The starting design was a 69-residue minibinder that laid the edge of its β-sheet against a strand of its target, a glyoxalase/bleomycin resistance protein/dioxygenase superfamily protein from Pseudomonadota. All structures and binding effects described here were computed, not measured.

Target sequence: MNSIWTKVKPSTVKNDSAVEFPTKTRFHIALNVKDVTELKYFYNNLFGKEPHTERDGYIKYDLEEPPLNISLNRVQHNAKGNGNFGIQAKDSLNIEKIESRLKKEGIKIHKLNNGSGIKVKDPEGNQWSITSANG

Starting design: MEEFESLSFTLKGDDARLDITVMKDDDEYYLYVAFEYDGIKFSANQKVPPEEALEEYEKYVENARRVLR

Computed backbone of the complex, before any changes:
């Protein structure tokens, strides 16, 4: 099933006399995975932070740039490992930090053509591209 | 690779955009979703069975319409 997609939704509270306007919109994805513990190590280093939420068979990261929530959910079957994800930043300032962090941990990185970014795979085969709009 | 179906949503108040696209490459179909906010873009792509491509696309579009209203 499409374990790598979710919907974009604004957060709202509606009341005619006390309307609270929504917070900023966040994009939310959920991955079905085989091994949350092994992937936690990878994604901590990719994102440079610990999960916001963690319990048995489940972790969730809250990212600021982009405003993205990513959850990993352990499943017995049908963890496909075939996701292809991309993050394009406004500029290249943080790509070198990510690259250095991943290399220090022995994670294999592929440079994209023209040096516009990096490509890396998680231990289950999901691919991530981190690029900059300044090409 | 070529677009087979595509729809874009602009999210009011957030300077954000959501694109939902079915891409075709020979006999293979891919559901592509891209979210852009404040010049930062996230994208996800997955292969879908050819016979399910339009149904999956319509499902994502319908969900987006419901959430973004």

On the binder's fourth strand, K41, S43 and N45 formed backbone hydrogen bonds with target Q88, G86 and N84. Binder F42 sat among target F27, I29, L68, F85 and W128, while binder L18, V33 and F35 also gathered around F27. A salt bridge joined binder D38 to target K90.

Each new design was made from the template, meaning the best binder so far, and compared with it.

## Design 1: position 31

Changing L to V at position 31, in the third strand, left predicted affinity about the same. The leucine had no stable contact with the target, so shortening it probably sacrificed little, although the new pose was uncertain. The starting design remained the template.

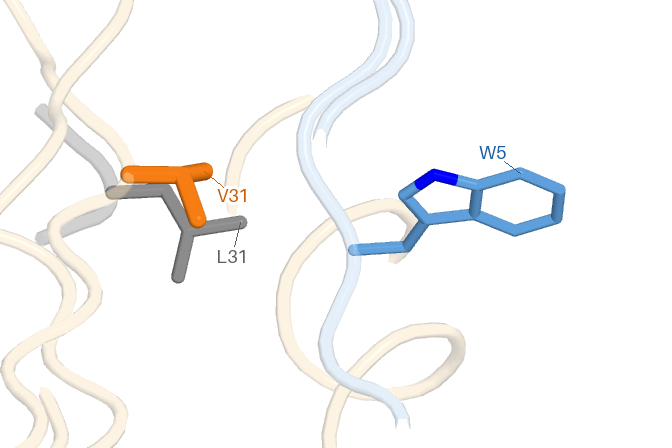
L to V at position 31 near target W5, with the old side chain gray, the new one orange and the target blue. The close-ups each come from a single predicted structure, whose polar contacts are dashed; the text counts only contacts that most of the models share.

## Design 2: positions 18 and 31

L to T at position 18, together with L to F at position 31, came out behind in the prediction and was dropped. Binder L18, in the second strand, had rested against target F27, and a small polar threonine might cover that ring less well. The complex could not be modelled reliably, however, and either substitution could have been responsible.

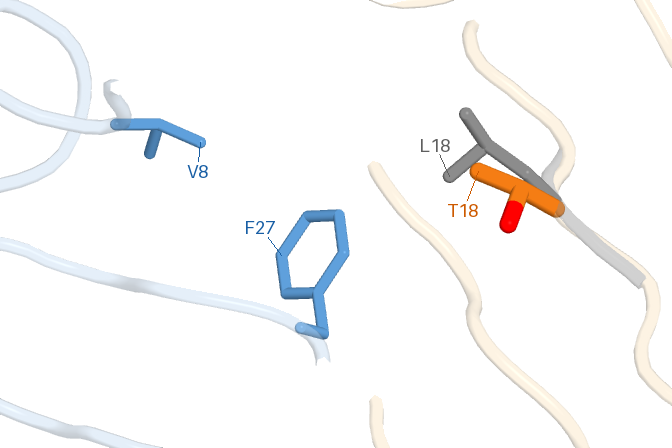
L to T at position 18, with target V8 and F27.

## Design 3: positions 14 and 33

With D to M at position 14 and V to I at position 33, the binder was predicted to bind more tightly. Loop position 14 lost its hydrogen bond to target T25. In the third strand, I33 kept the contact with target F27 and also reached I29 as the pose shifted. Isoleucine's extra carbon plausibly filled this hydrophobic patch better, but the two effects were not separated. Both substitutions entered the template.

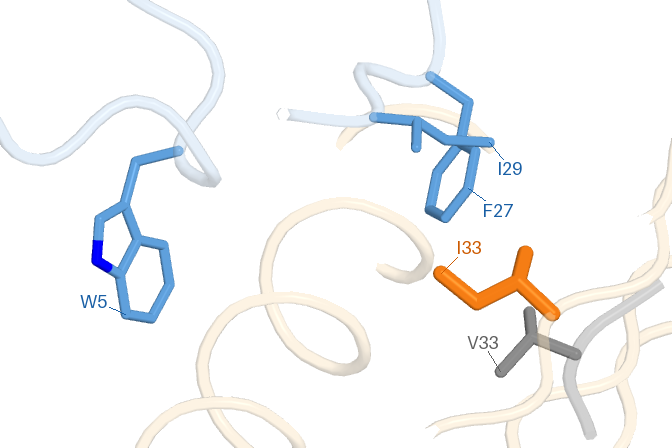
V to I at position 33, with target W5, F27 and I29.

## Design 4: position 56

Replacing E with R at position 56, in the helix, was computed to be strongly unfavorable and was rejected. The glutamate had only grazed target I4, and no dependable pose emerged with arginine. Charge reversal may have mattered, but so faint a contact did not explain the loss.

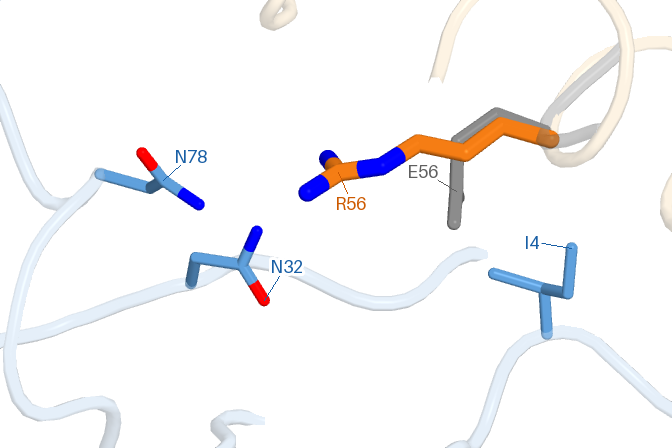
E to R at position 56, overlaid on the earlier pose, with target I4, N32 and N78.

## Design 5: position 40

Predicted affinity was much lower after changing I to L at position 40, so isoleucine stayed. This fourth-strand residue had fitted against target E65, P66 and K90. Leucine has the same size and similar hydrophobicity, and with its placement unresolved, the reason for so large a penalty remained unclear.

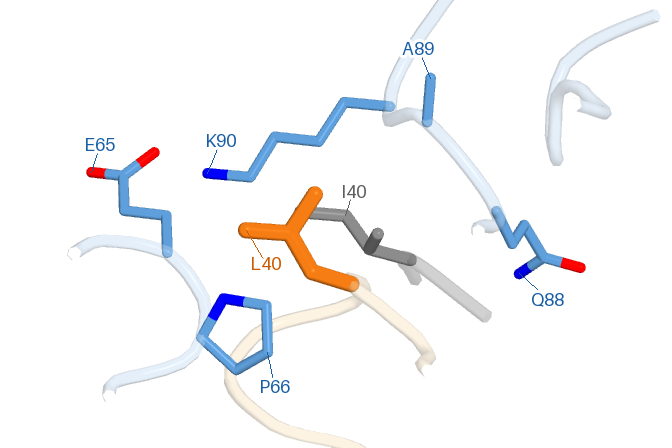
I to L at position 40, with target E65, P66, Q88, A89 and K90.

## Design 6: position 35

The modelled interaction got much stronger with F to Y at position 35, in the third strand. In the template, phenylalanine had lain against target P66, P67 and L68. Tyrosine still packed against P66 and L68 and added a hydrogen bond to the backbone of P67. Its hydroxyl probably suited this site by satisfying a backbone carbonyl while the ring kept covering nonpolar surface.

The pose also shifted. Binder K41 settled against target Q88, binder N63 hydrogen-bonded to the backbone of target R26, and binder F42 lost a contact with target I70. This design became the template.

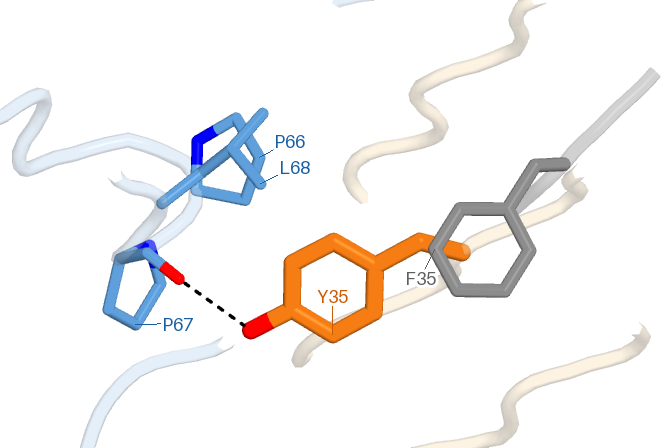
F to Y at position 35, with target P66, P67 and L68.

## Design 7: position 41

K to R at position 41 came out far behind in the prediction and was not kept. Arginine preserved the positive charge and the backbone hydrogen bond with target Q88, but lysine's packing against that residue disappeared and the binder adopted a different pose. The broad guanidinium group may have fitted less well than lysine's slender chain.

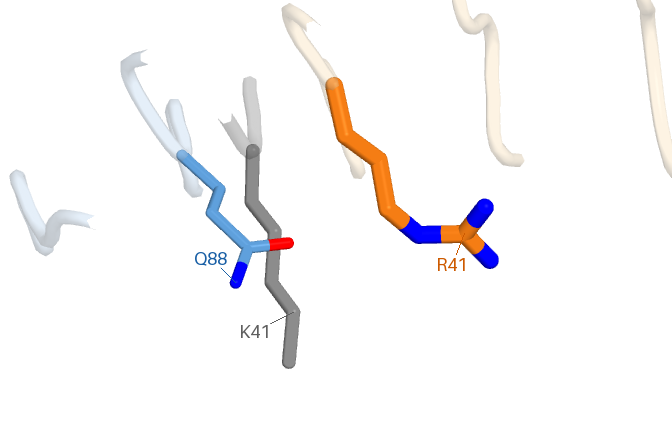
K to R at position 41, with target Q88.

## Design 8: position 60

A binder carrying Y to L at position 60 was predicted to bind more weakly. From the helix, tyrosine had contacted target F27 and I29 and hydrogen-bonded to the backbone of A30. Leucine instead met target W5 in a different pose, suggesting that hydrophobicity alone could not replace the ring and its hydroxyl. The template kept Y60.

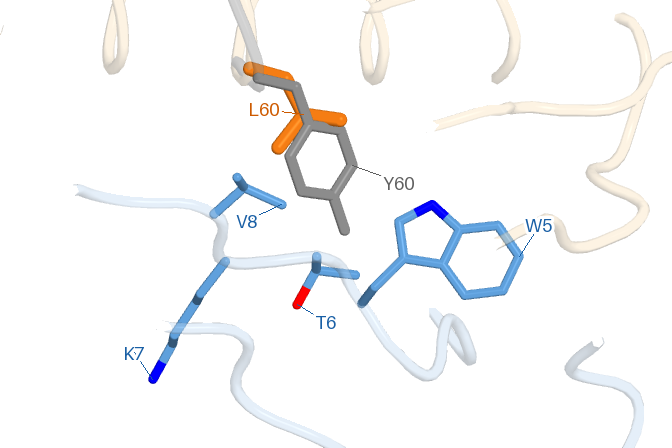
Y to L at position 60, with the old binder overlaid on the new pose beside target W5, T6, K7 and V8.

## Design 9: position 35

Changing Y to E at position 35 made the modelled interaction much weaker, and tyrosine was retained. Glutamate still touched target P66 but lost L68 and the bond to the P67 backbone. In the shifted pose, binder A64 reached target F27, while binder P49 parted from target N78 and binder N63 lost its bond to target R26. A carboxylate likely fitted poorly because it can neither cover nonpolar surface as a ring does nor donate a hydrogen bond to a carbonyl.

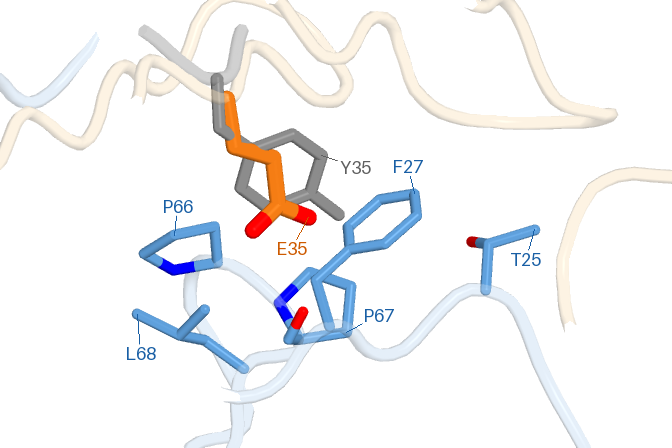
Y to E at position 35, with target T25, F27, P66, P67 and L68.

## Design 10: positions 35 and 37

Y to F at both positions 35 and 37 was computed to be highly unfavorable, and the pair was discarded. No trustworthy pose was found. Removing the hydroxyl from binder Y35 undid an earlier gain and probably contributed. The separate effect at binder position 37, which had leaned on target P67, remained unknown.

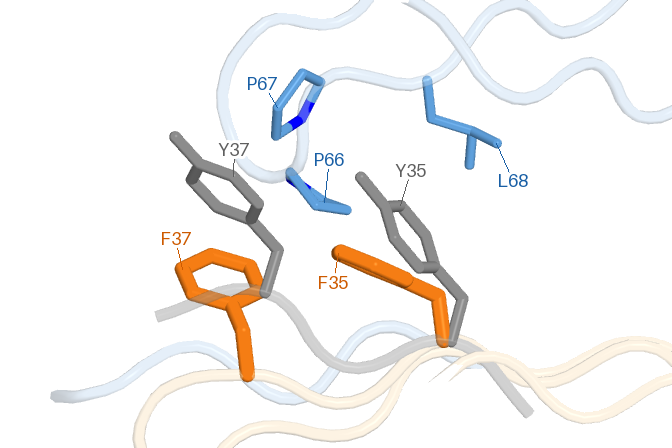
Y to F at positions 35 and 37, overlaid on the earlier pose, with target P66, P67 and L68.

## Design 11: positions 22 and 60

Combining V to I at position 22 with Y to D at position 60 lowered predicted affinity. Position 22, in the second strand, had no lasting target contact in either form. Aspartate only brushed target T6 in a different pose, so losing tyrosine's hold on target F27, I29 and A30 seemed the likelier cause. Neither substitution was carried forward.

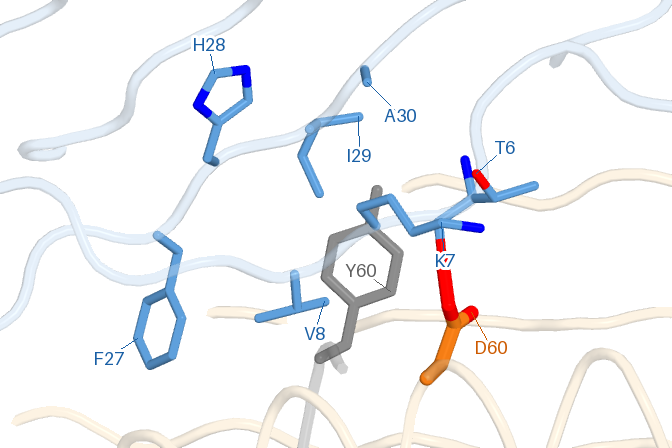
Y to D at position 60, with target T6 to V8 and F27 to A30.

## Design 12: position 60

With Y to E at position 60, the design was predicted to bind far more weakly and was set aside. Glutamate kept none of tyrosine's contacts. As the pose shifted, binder Q46 traded packing against target F85 for a hydrogen bond to N82, and binder F42 picked up F85. The links from binder P49 and N63 to target N78 and R26 were lost. Taken with leucine and aspartate, this suggested a site suited to an aromatic hydrogen-bond donor.

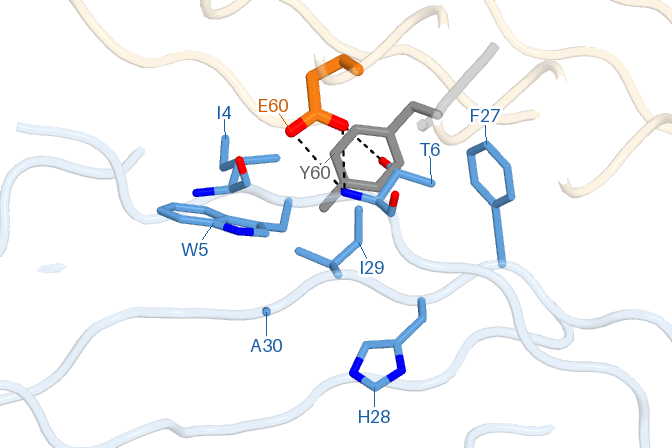
Y to E at position 60, with target I4 to T6 and F27 to A30.

## Design 13: position 40

I to N at position 40 came out about level in the prediction, leaving the template unchanged. Asparagine kept the contacts with target E65, P66 and K90 and added a hydrogen bond to the K90 backbone. A shift brought binder F42 and A64 against target F85 and F27, but broke the links from binder P49 and N63 to target N78 and R26. The gains and losses may have cancelled.

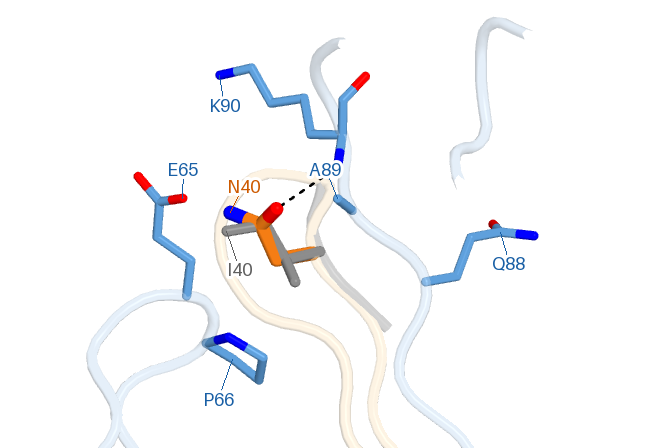
I to N at position 40, with the old binder overlaid on the new pose beside target E65, P66 and Q88 to K90.

## Design 14: positions 42 and 54

The modelled interaction became far weaker with F to S at position 42 and L to R at position 54, and neither was adopted. Binder F42 had nestled among target I29, L68 and W128, whereas L54, in the binder's helix, had no persistent target contact. Serine would probably leave that hydrophobic pocket unfilled, though the pose was uncertain and arginine may also have contributed.

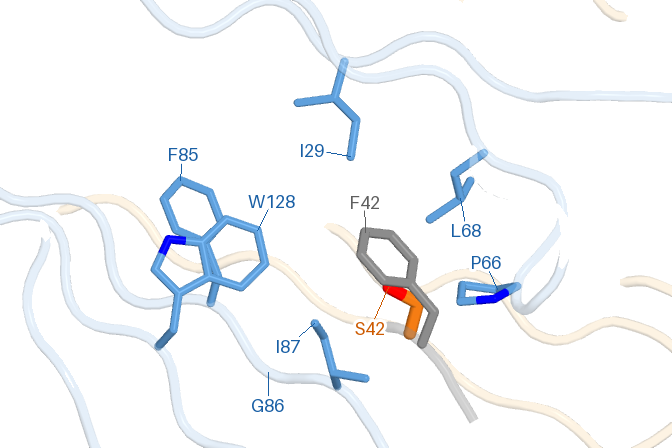
F to S at position 42, with target I29, P66, L68, F85 to I87 and W128.

## Design 15: position 11

Predicted affinity was higher with L to N at position 11, in the first strand. Leucine had touched target V8 in the starting design, but had no regular contact in the current template, and neither did asparagine. The pose shifted, yet the contacts offered no explanation for the gain. The substitution joined the template.

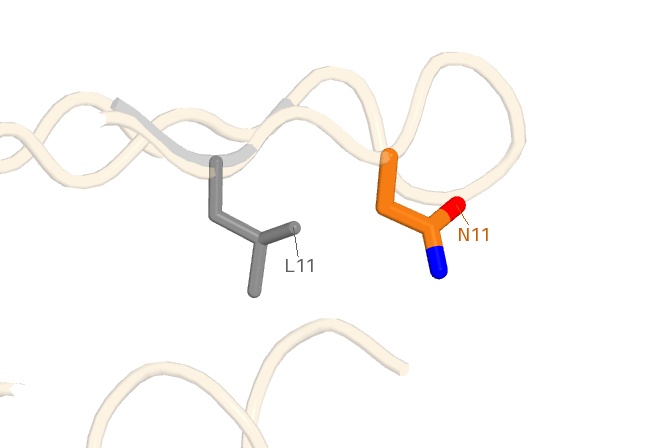
L to N at position 11, with the old binder overlaid on the new pose.

## Design 16: position 52

E to D at position 52 was computed to be roughly neutral and was not retained. This helix glutamate had only skimmed target N78. The shorter aspartate kept the charge and lost that contact, which apparently mattered little.

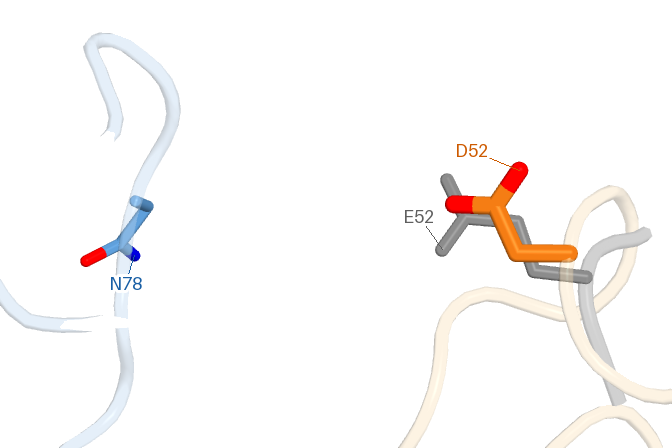
E to D at position 52, with target N78.

## Design 17: positions 43 and 63

Pairing S to G at position 43 with N to M at position 63 put the design far behind in the prediction. Position 43 lost its backbone pairing with target G86 and only glanced off R26, F27 and H28. Binder N63 had touched target F27 and hydrogen-bonded to the backbones of R26 and H28, and methionine did neither. As the pose shifted, binder I20 and V67 also left target F27 and T25.

Flexible glycine may have loosened the strand, and methionine lacks asparagine's hydrogen-bonding amide, so either could have been responsible. Both were discarded.

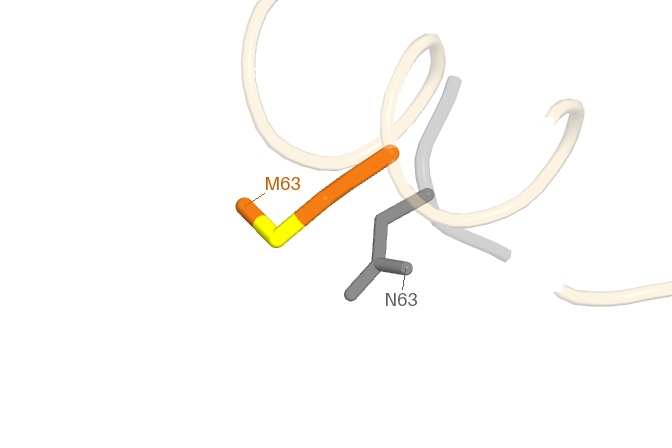
N to M at position 63, with the old binder overlaid on the new pose.

## Design 18: position 26

The modelled interaction was essentially unchanged by D to G at position 26. Neither residue engaged the target consistently from this binder loop, which probably explained the tolerance. The template stayed as it was.

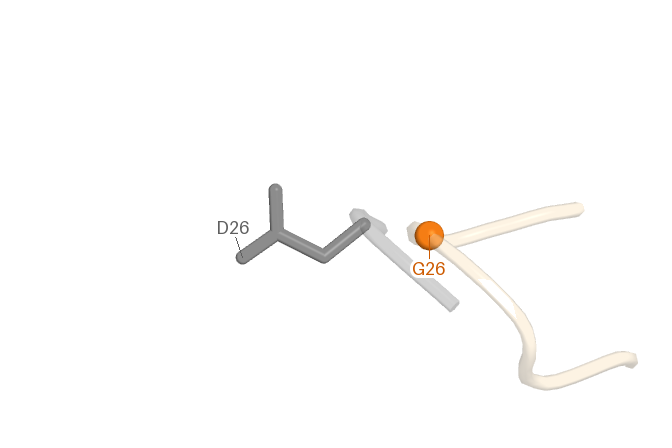
D to G at position 26 of the binder.

## Design 19: positions 59 and 66

With K to A at position 59 and R to E at position 66, both in the helix, the binder was predicted to bind about as tightly as before. Position 59 had no sustained target contact either way. Position 66 exchanged a faint touch on target T25 for packing against K24, and binder D38 gained a backbone hydrogen bond to target K90. These added contacts brought no clear computed benefit, and neither substitution was kept.

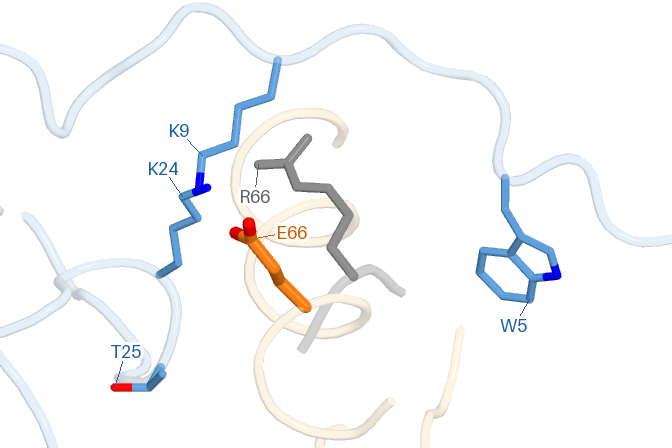
R to E at position 66, with target W5, K9, K24 and T25.

## The final design and the target's preferences

Design 15 was the best overall, with a confidently modelled interface and much higher predicted affinity than the start. It carried L to N at position 11, D to M at position 14, V to I at position 33 and F to Y at position 35.

Final design: MEEFESLSFTNKGMDARLDITVMKDDDEYYLYIAYEYDGIKFSANQKVPPEEALEEYEKYVENARRVLR

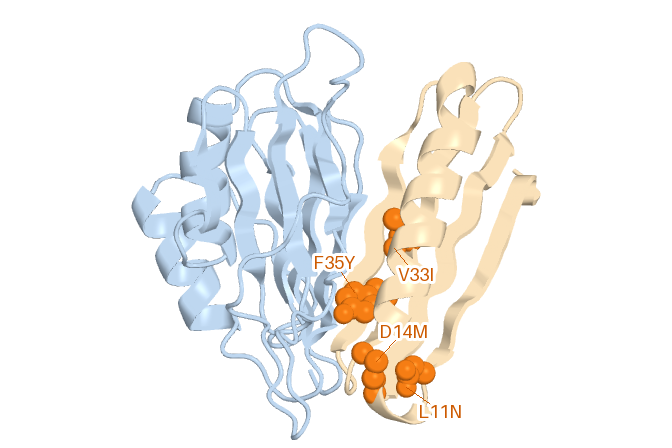
The final complex, with the target pale blue, the binder pale orange and side chains that differ from the start as orange spheres.

The predictions favored a binder whose K41, S43 and N45 paired through their backbones with target Q88, G86 and N84, with hydrophobic side chains alongside. Binder F42 filled the pocket of target I29, L68, I87 and W128, while binder L18, I20, I33 and V67 surrounded target F27. Around this core, they favored side chains that both packed and hydrogen-bonded to the target's backbone: binder Y35 to P67, Y60 to A30, and N63 to R26 and H28. Binder D38 supplied a negative charge opposite target K90.

The predictions argued against acidic residues at binder positions 35 and 60, phenylalanine at 35, leucine at 40 or 60, and arginine at 41 or 56. Shrinking binder L18, F42 or S43, or replacing N63, also looked costly, though only in paired substitutions. Position 40 accepted isoleucine or asparagine, and positions 26, 52, 59 and 66 tolerated the changes tried. Above all, the predictions favored keeping the strand paired, the hydrophobic patch covered and tyrosines at positions 35 and 60.